The target is the beta subunit of a bacterial C-deglycosylation enzyme.

Target sequence: MLPDQIIEPDTLRTDDGRVSVSIRIPWYRALPLSSVSQVGLDIDGHQVPNESIVWRTAHGERYALDELPPRHDKWWFVLDSAVLEGDLPPLAEADEHEVHVVIGLYIPYVPAADGAPLVLEQDRKTMKLEAAA

Starting nanobody, numbered sequentially along the chain: QVQLVESGGGLVQPGGSLRLSCAASGFTSSFGVMTWVRQAPGKGPEWIATIGQNGGTLYADSTKGRFTISRDNAKNTLYLQMTSLKPEDTALYYCARQEIDFSYYKFLYYRGPGTQVTVSS

Structure prediction before any mutation:
Amino acid sequence: MLPDQIIEPDTLRTDDGRVSVSIRIPWYRALPLSSVSQVGLDIDGHQVPNESIVWRTAHGERYALDELPPRHDKWWFVLDSAVLEGDLPPLAEADEHEVHVVIGLYIPYVPAADGAPLVLEQDRKTMKLEAAA
Amino acid sequence: QVQLVESGGGLVQPGGSLRLSCAASGFTSSFGVMTWVRQAPGKGPEWIATIGQNGGTLYADSTKGRFTISRDNAKNTLYLQMTSLKPEDTALYYCARQEIDFSYYKFLYYRGPGTQVTVSS
């Protein structure tokens, strides 16, 4: 298991003013979607607005980020990719673009002496932007 | 300058209620992960509750069902509603905020000075 590998390579796509990237869970086991406490997506130093981000499950279900907290019944498995899709930000004039993803997870069994029982992980990869068509 | 300032503490009898507030100012984002932590005299800090960027909440077992965390993003204020207070809830209560600094690719942690809650008969 590689919890420090979130971004799947060669999955940066654009379609109709939207951008998307595929991500893997940065934890060694499956978690419910209600465990996702924080999401960040940045491309070429420009933050994709969180309110524009849609989480797409491996089964095609779509959730705004604020729809994730009640989803105790939907799970993100280690072998499943999720897709973050959001408003396309300004891009550098380059063949490849830098993608930065942050994921925060509630992990109730992690010791939390002076902080929340959170795992905060990040990943950064450079890849081409592909058209989805 | 970023600042977190707690208020609403005081002396209360067992079984009573209090609402703590944490005013946030100077932050460029209205979001972050916000947390209440308490520390009793002579003890280490104890996590109480967290509200995530997307509004989800998580509670420590010791206070689950008695305490409710909430946030008003328009007022940039975090709350902790406490009910059925017990003497063992006596502590300094402070709020904390975690967020990402994308310029330096690191996590930032901020906390306030705290507000004292004393539960005594």
């Amino acid at each position: 298991m590689l919890p420090d590998q979130i971004i799947e390579p060669d999955t940066l796509r654009t379609d109709d003013g939207r951008v998307s990237v595929s991500i893997r869970i940065p934890w060694y086991r499956a978690l419910p979607l209600s465990s996702v406490s924080q999401v960040g997506l940045d491309i070429d130093g420009h933050q994709v607005p969180n309110e524009s981000i849609v989480w797409r499950t491996a089964h095609g279900e779509r959730y705004a980020l604020d729809e994730l907290p009640p989803r105790h019944d939907k799970w993100w498995f280690v072998l499943d990719s999720a897709v973050l899709e959001g408003d396309l930000p300004p891009l550098a004039e380059a063949d490849e673009h830098e993608v930065h993803v942050v994921i925060g997870l509630y992990i109730p069994y992690v010791p939390a002496a002076d902080g929340a029982p959170l795992v905060l992980e990040q990943d950064r990869k450079t890849m081409k932007l592909e058209a989805a068509a | 300058q970023v600042q977190l300032v707690e208020s609403g503490g005081g002396l209360v009898q067992p079984g009573g209620s209090l609402r703590l507030s944490c005013a946030a100012s100077g932050f460029t984002s209205s979001f972050g992960v916000m947390t209440w932590v308490r520390q009793a005299p002579g003890k280490g800090p104890e996590w109480i509750a967290t509200i995530g960027q997307n509004g989800g909440t998580l509670y420590a077992d010791s206070t689950k069902g008695r305490f409710t965390i909430s946030r008003d993003n328009a007022k940039n204020t975090l709350y902790l509603q406490m009910t059925s207070l017990k003497p063992e809830d006596t502590a300094l209560y402070y709020c904390a905020r975690q967020e990402i600094d994308f310029s330096y690719y690191k996590f930032l942690y901020y906390r306030g000075p705290g507000t004292q809650v004393t539960v005594s008969s």

All structures and outcomes here are computed predictions, unverified by measurement.

## Candidate 1: F107G

Would ordering F107G give me a better binder than the starting design?

Result: No, the prediction is an equivalent binder. In CDR3, F107 rests against target L120, while glycine makes no lasting contact. Binder I100 now reaches L120, which may compensate for the missing ring. The starting design remains the incumbent.

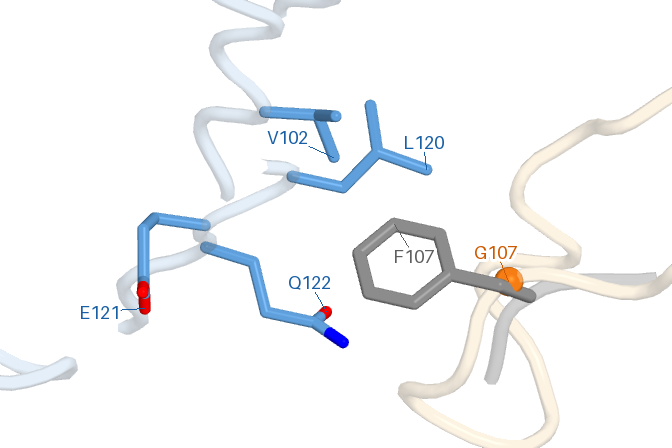
F107G with target V102, L120, E121 and Q122, showing the old side chain in gray, the new residue in orange and the target in blue. Throughout, dashed lines are the polar contacts of just the one model drawn; the text counts only contacts that most of the models share.

## Candidate 2: Y109F

Is the Y109F variant a stronger binder?

Result: No, it is predicted to be weaker. Y109 in CDR3 only grazes target D114. Its hydroxyl may suit that acidic loop residue, but the phenylalanine variant cannot be placed reliably, so the cause is uncertain.

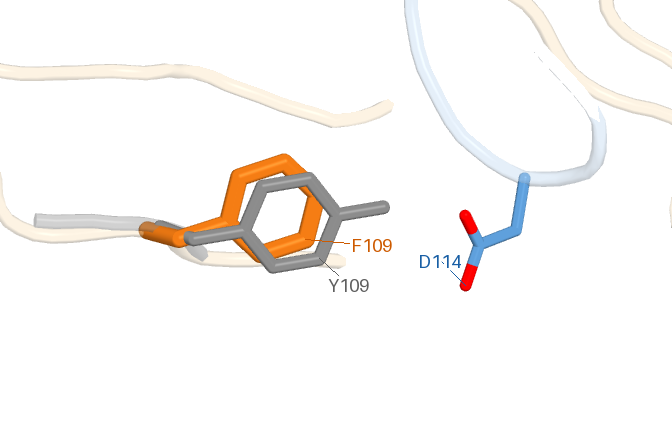
Y109F laid onto the earlier design's pose, with target D114.

## Candidate 3: I100L

Is I100L a good idea or a bad one for binding?

Result: Neither, really. Predicted binding holds steady. Leucine keeps this CDR3 position's contact with target V102 and adds target H100, while binder F107 also meets V102. Either aliphatic shape seems to suit this strand surface, and I100 stays.

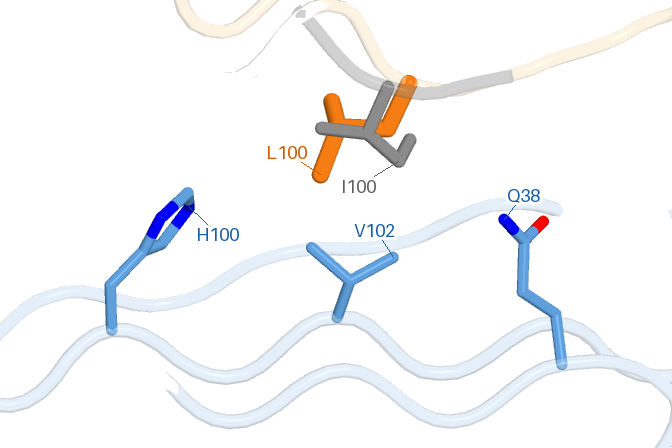
I100L with target Q38, H100 and V102.

## Candidate 4: G52N

If we introduce G52N, should we expect the binder to improve?

Result: No, expect a decline. The backbone of G52 in CDR2 hydrogen-bonds to target Y106. A side chain may crowd that close approach, although the variant has no dependable pose to confirm this.

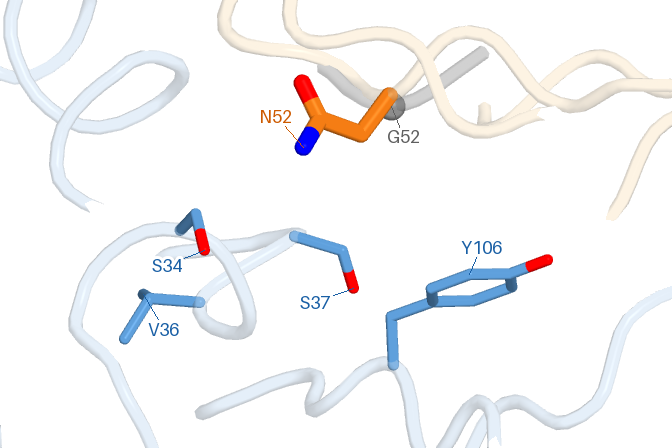
G52N with target S34, V36, S37 and Y106.

## Candidate 5: Q53N

Could you check whether Q53N gives the target a stronger partner than the incumbent?

Result: Yes, a stronger partner is predicted. Asparagine preserves this CDR2 position's hydrogen bonds to the backbone of target S37 and V39, and still lies against target Q38. The bond to target N50 disappears, as does binder Y105's contact with target H100. The shorter amide may fit more comfortably along the strand. This becomes the incumbent.

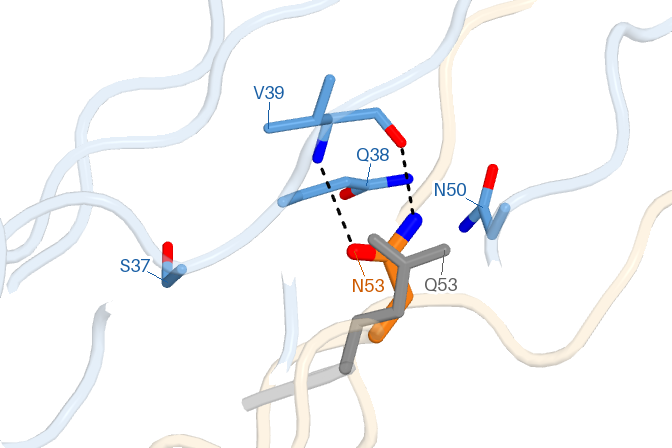
Q53N with target S37, Q38, V39 and N50.

## Candidate 6: V33L

Would ordering V33L give me a better binder than I have now?

Result: No, an equivalent one is expected. Both residues sit in CDR1 against target Q38 and L118. Binder F31 picks up target Q47 and N50, and binder Q98 reaches target L120, but binder I100 and Y109 let go of target Q122 and D114, respectively. These changes may cancel out, and V33 stays.

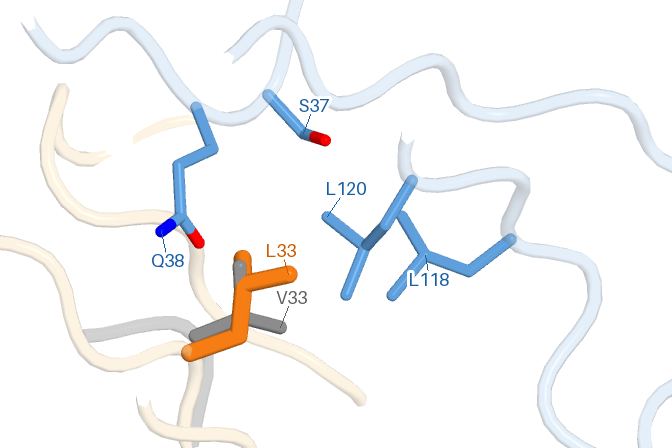
V33L with target S37, Q38, L118 and L120.

## Candidate 7: T50H

Is the T50H variant a stronger binder?

Result: No, it is predicted to bind about as well. Like threonine, histidine touches target Y106 and A116, suggesting room for a larger polar residue in this part of CDR2. Elsewhere, gains include a backbone hydrogen bond from binder N53 to target Q38, while binder Y109 loses its bond to target D114. T50 stays.

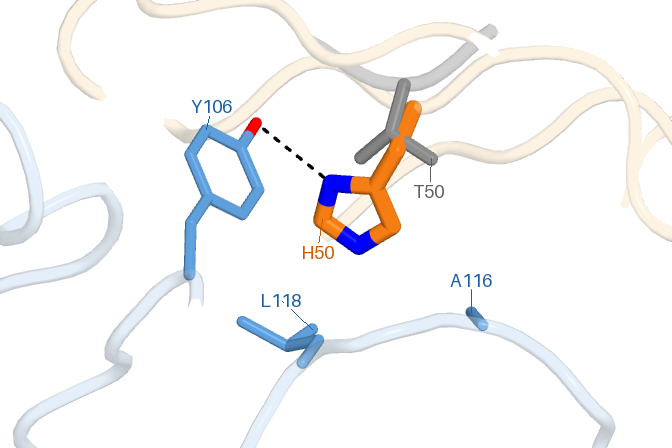
T50H with target Y106, A116 and L118.

## Candidate 8: Y104E

How about Y104E: good idea or bad for binding?

Result: Good idea, predicted affinity rises. Neither residue at this CDR3 position holds a contact with the target, so the benefit is presumably indirect. Binder F31 gains target Q47, binder Q98 gains target L120, and the backbone of binder T50 bonds to target Y106. The incumbent now carries Q53N/Y104E.

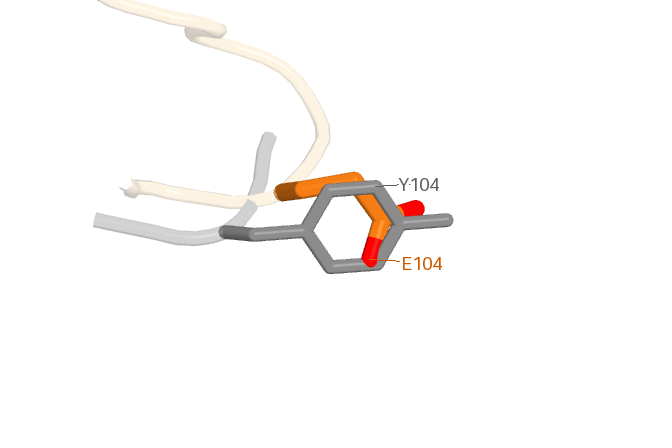
Y104E, with no target residue near enough to draw.

## Candidate 9: V33I

If we introduce V33I, should we expect an improvement?

Result: No, expect no meaningful change. Isoleucine still meets target Q38 and L118, though backbone hydrogen bonds from binder position 33 to target Q38 and from binder T50 to target Y106 lapse. Branched aliphatic residues appear interchangeable here, and valine remains.

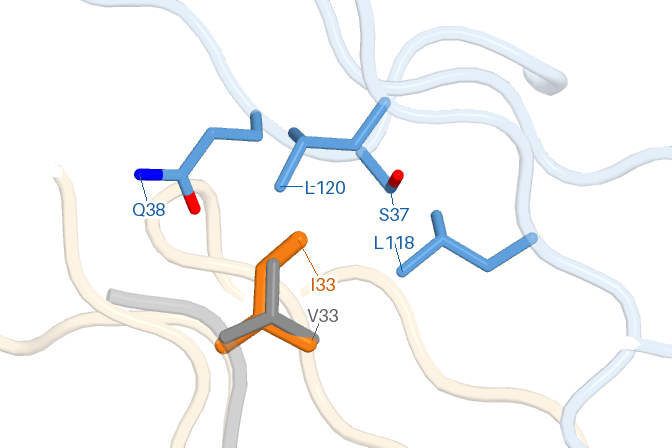
V33I with target S37, Q38, L118 and L120.

## Candidate 10: T50L

Could you check whether T50L gives the target a stronger partner?

Result: No, a weaker one is predicted. Leucine still touches target Y106 but gives up the backbone hydrogen bond to it and the contact with target A116. Binder P45 also leaves target D114. Since histidine is tolerated, leucine's shape or lack of polarity is a likelier cause than size alone.

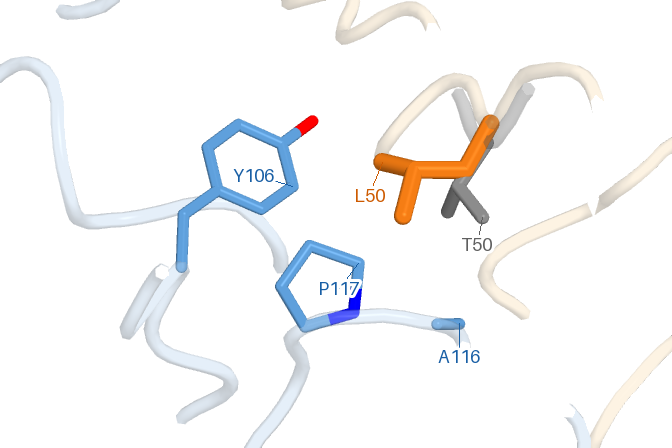
T50L with target Y106, A116 and P117.

## Candidate 11: S29F

Would ordering S29F get me a better binder?

Result: No, the modelled binder is equivalent. S29 in CDR1 just brushes target Q47, and phenylalanine finds no lasting partner. Binder Y109 engages target D114, while binder S30, T50 and Y105 lose their respective contacts with target Q47, A116 and H100. The position looks peripheral, and serine stays.

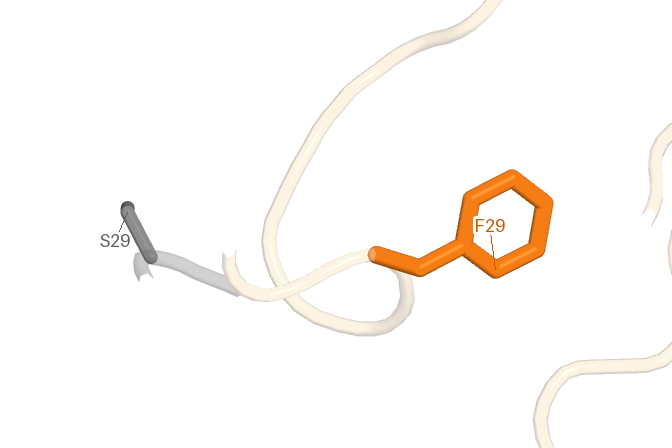
S29F, with the old binder laid onto the new pose and no target residue near enough to draw.

## Candidate 12: N54D

Is the N54D variant a stronger binder?

Result: No, it is predicted to be far weaker. Aspartate still sits against target S37, L65 and P69, but this CDR2 position loses its hydrogen bond to the backbone of target V36. Asparagine can donate a hydrogen to a carbonyl and charged aspartate cannot, which probably leaves an unsatisfied charge at the interface. Binder S30, F31 and P45 also lose interactions.

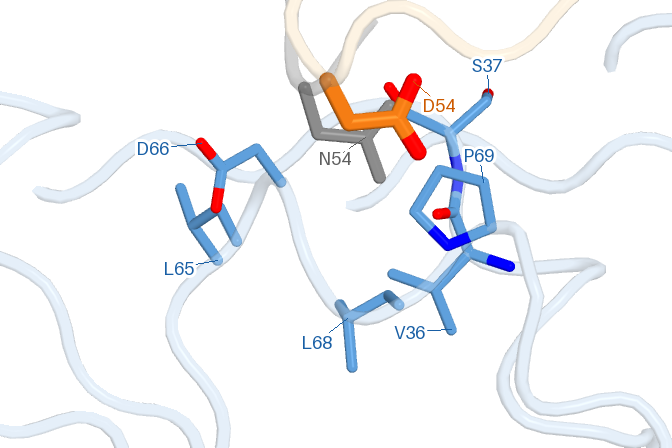
N54D with target V36, S37, L65, D66, L68 and P69.

## Candidate 13: G32S

And G32S: good idea or bad?

Result: Neither. Computed binding is about level. Glycine and serine both only skim target Q38 from CDR1, so the added hydroxyl seems to offer little. Binder I100 gains target H100, binder Y105 loses target D4, and the incumbent stands.

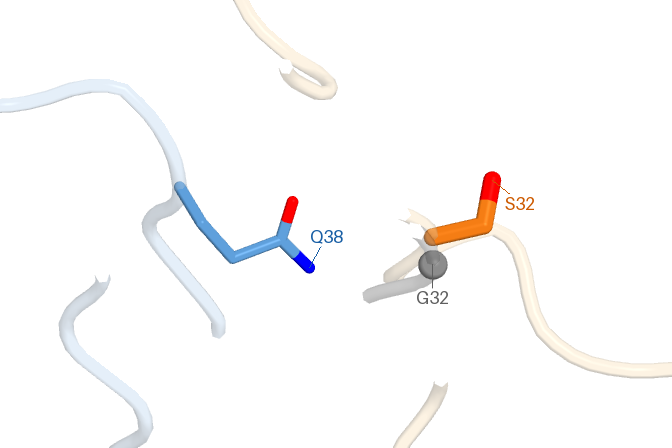
G32S with target Q38.

## Candidate 14: F31T

If we introduce F31T, should we expect the binder to improve?

Result: No, expect a decline. F31 in CDR1 covers target G40, D42 and Q47, whereas threonine keeps only the backbone hydrogen bond to target Q38. It is probably too small to cover the strand surface that G40 leaves open. Binder Y105 also loses a hydrogen bond to the backbone of target Q122.

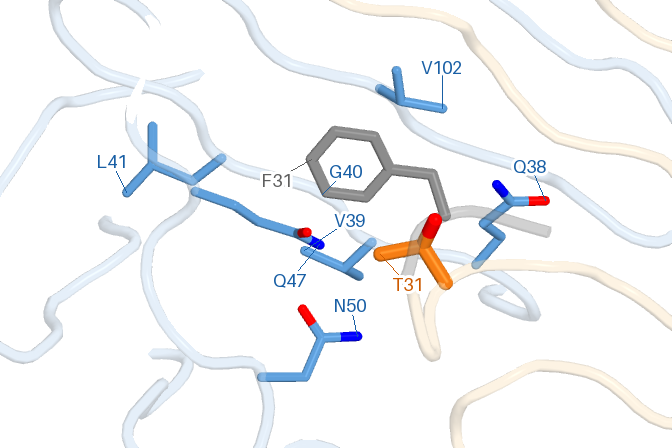
F31T with target Q38, V39, G40, L41, Q47, N50 and V102.

## Candidate 15: Q98I

Could you check whether Q98I gives the target a stronger partner than the incumbent?

Result: Yes, the prediction is a stronger partner. Both residues reach target L120 from CDR3, but nonpolar isoleucine is plausibly a better neighbour for leucine than an amide is. Binder P45 loses its contact with target D114. The swap joins the incumbent.

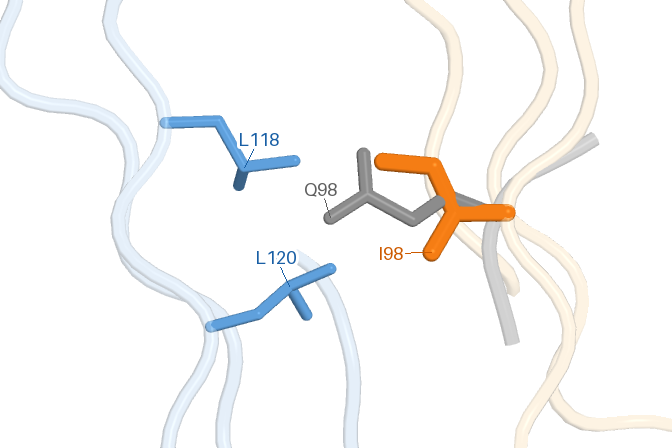
Q98I with target L118 and L120.

## What does this target want from a binder?

The best design carries Q53N/Q98I/Y104E. It is predicted to be far better than the start, with moderate confidence in its modelled interface.

Final sequence: QVQLVESGGGLVQPGGSLRLSCAASGFTSSFGVMTWVRQAPGKGPEWIATIGNNGGTLYADSTKGRFTISRDNAKNTLYLQMTSLKPEDTALYYCARIEIDFSEYKFLYYRGPGTQVTVSS

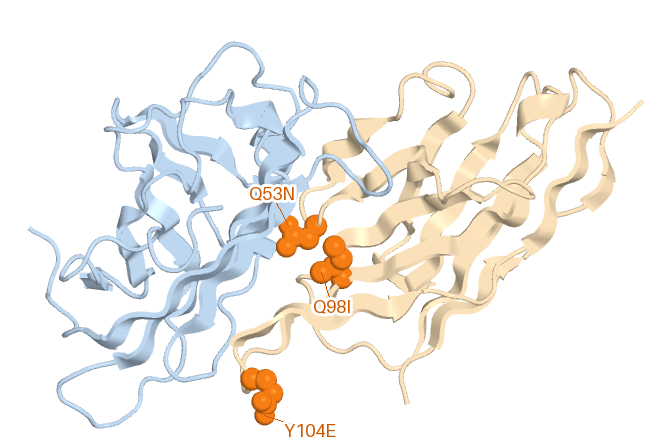
The final complex, with the target pale blue, the binder pale orange and the Q53N/Q98I/Y104E side chains as orange spheres.

The predictions favor a CDR2 that hydrogen-bonds to the target backbone at V36, S37 and V39, with asparagine at binder positions 53 and 54. Beside target Y106, they favor glycine at binder position 52 and threonine or histidine at 50.

Across the target's strands, they favor a binder with phenylalanine at 31, branched aliphatic residues at 33 and 100, and isoleucine at 98. Glutamate is preferred to tyrosine at 104, despite making no lasting contact. Binder W47, G56, L58, F102 and Y105 also carry the interface, but no candidate tests them. The swaps tried at 29, 32 and 107 make little difference.

The predictions argue most strongly against aspartate at binder position 54, and also against F31T, T50L, G52N and, for unclear reasons, Y109F.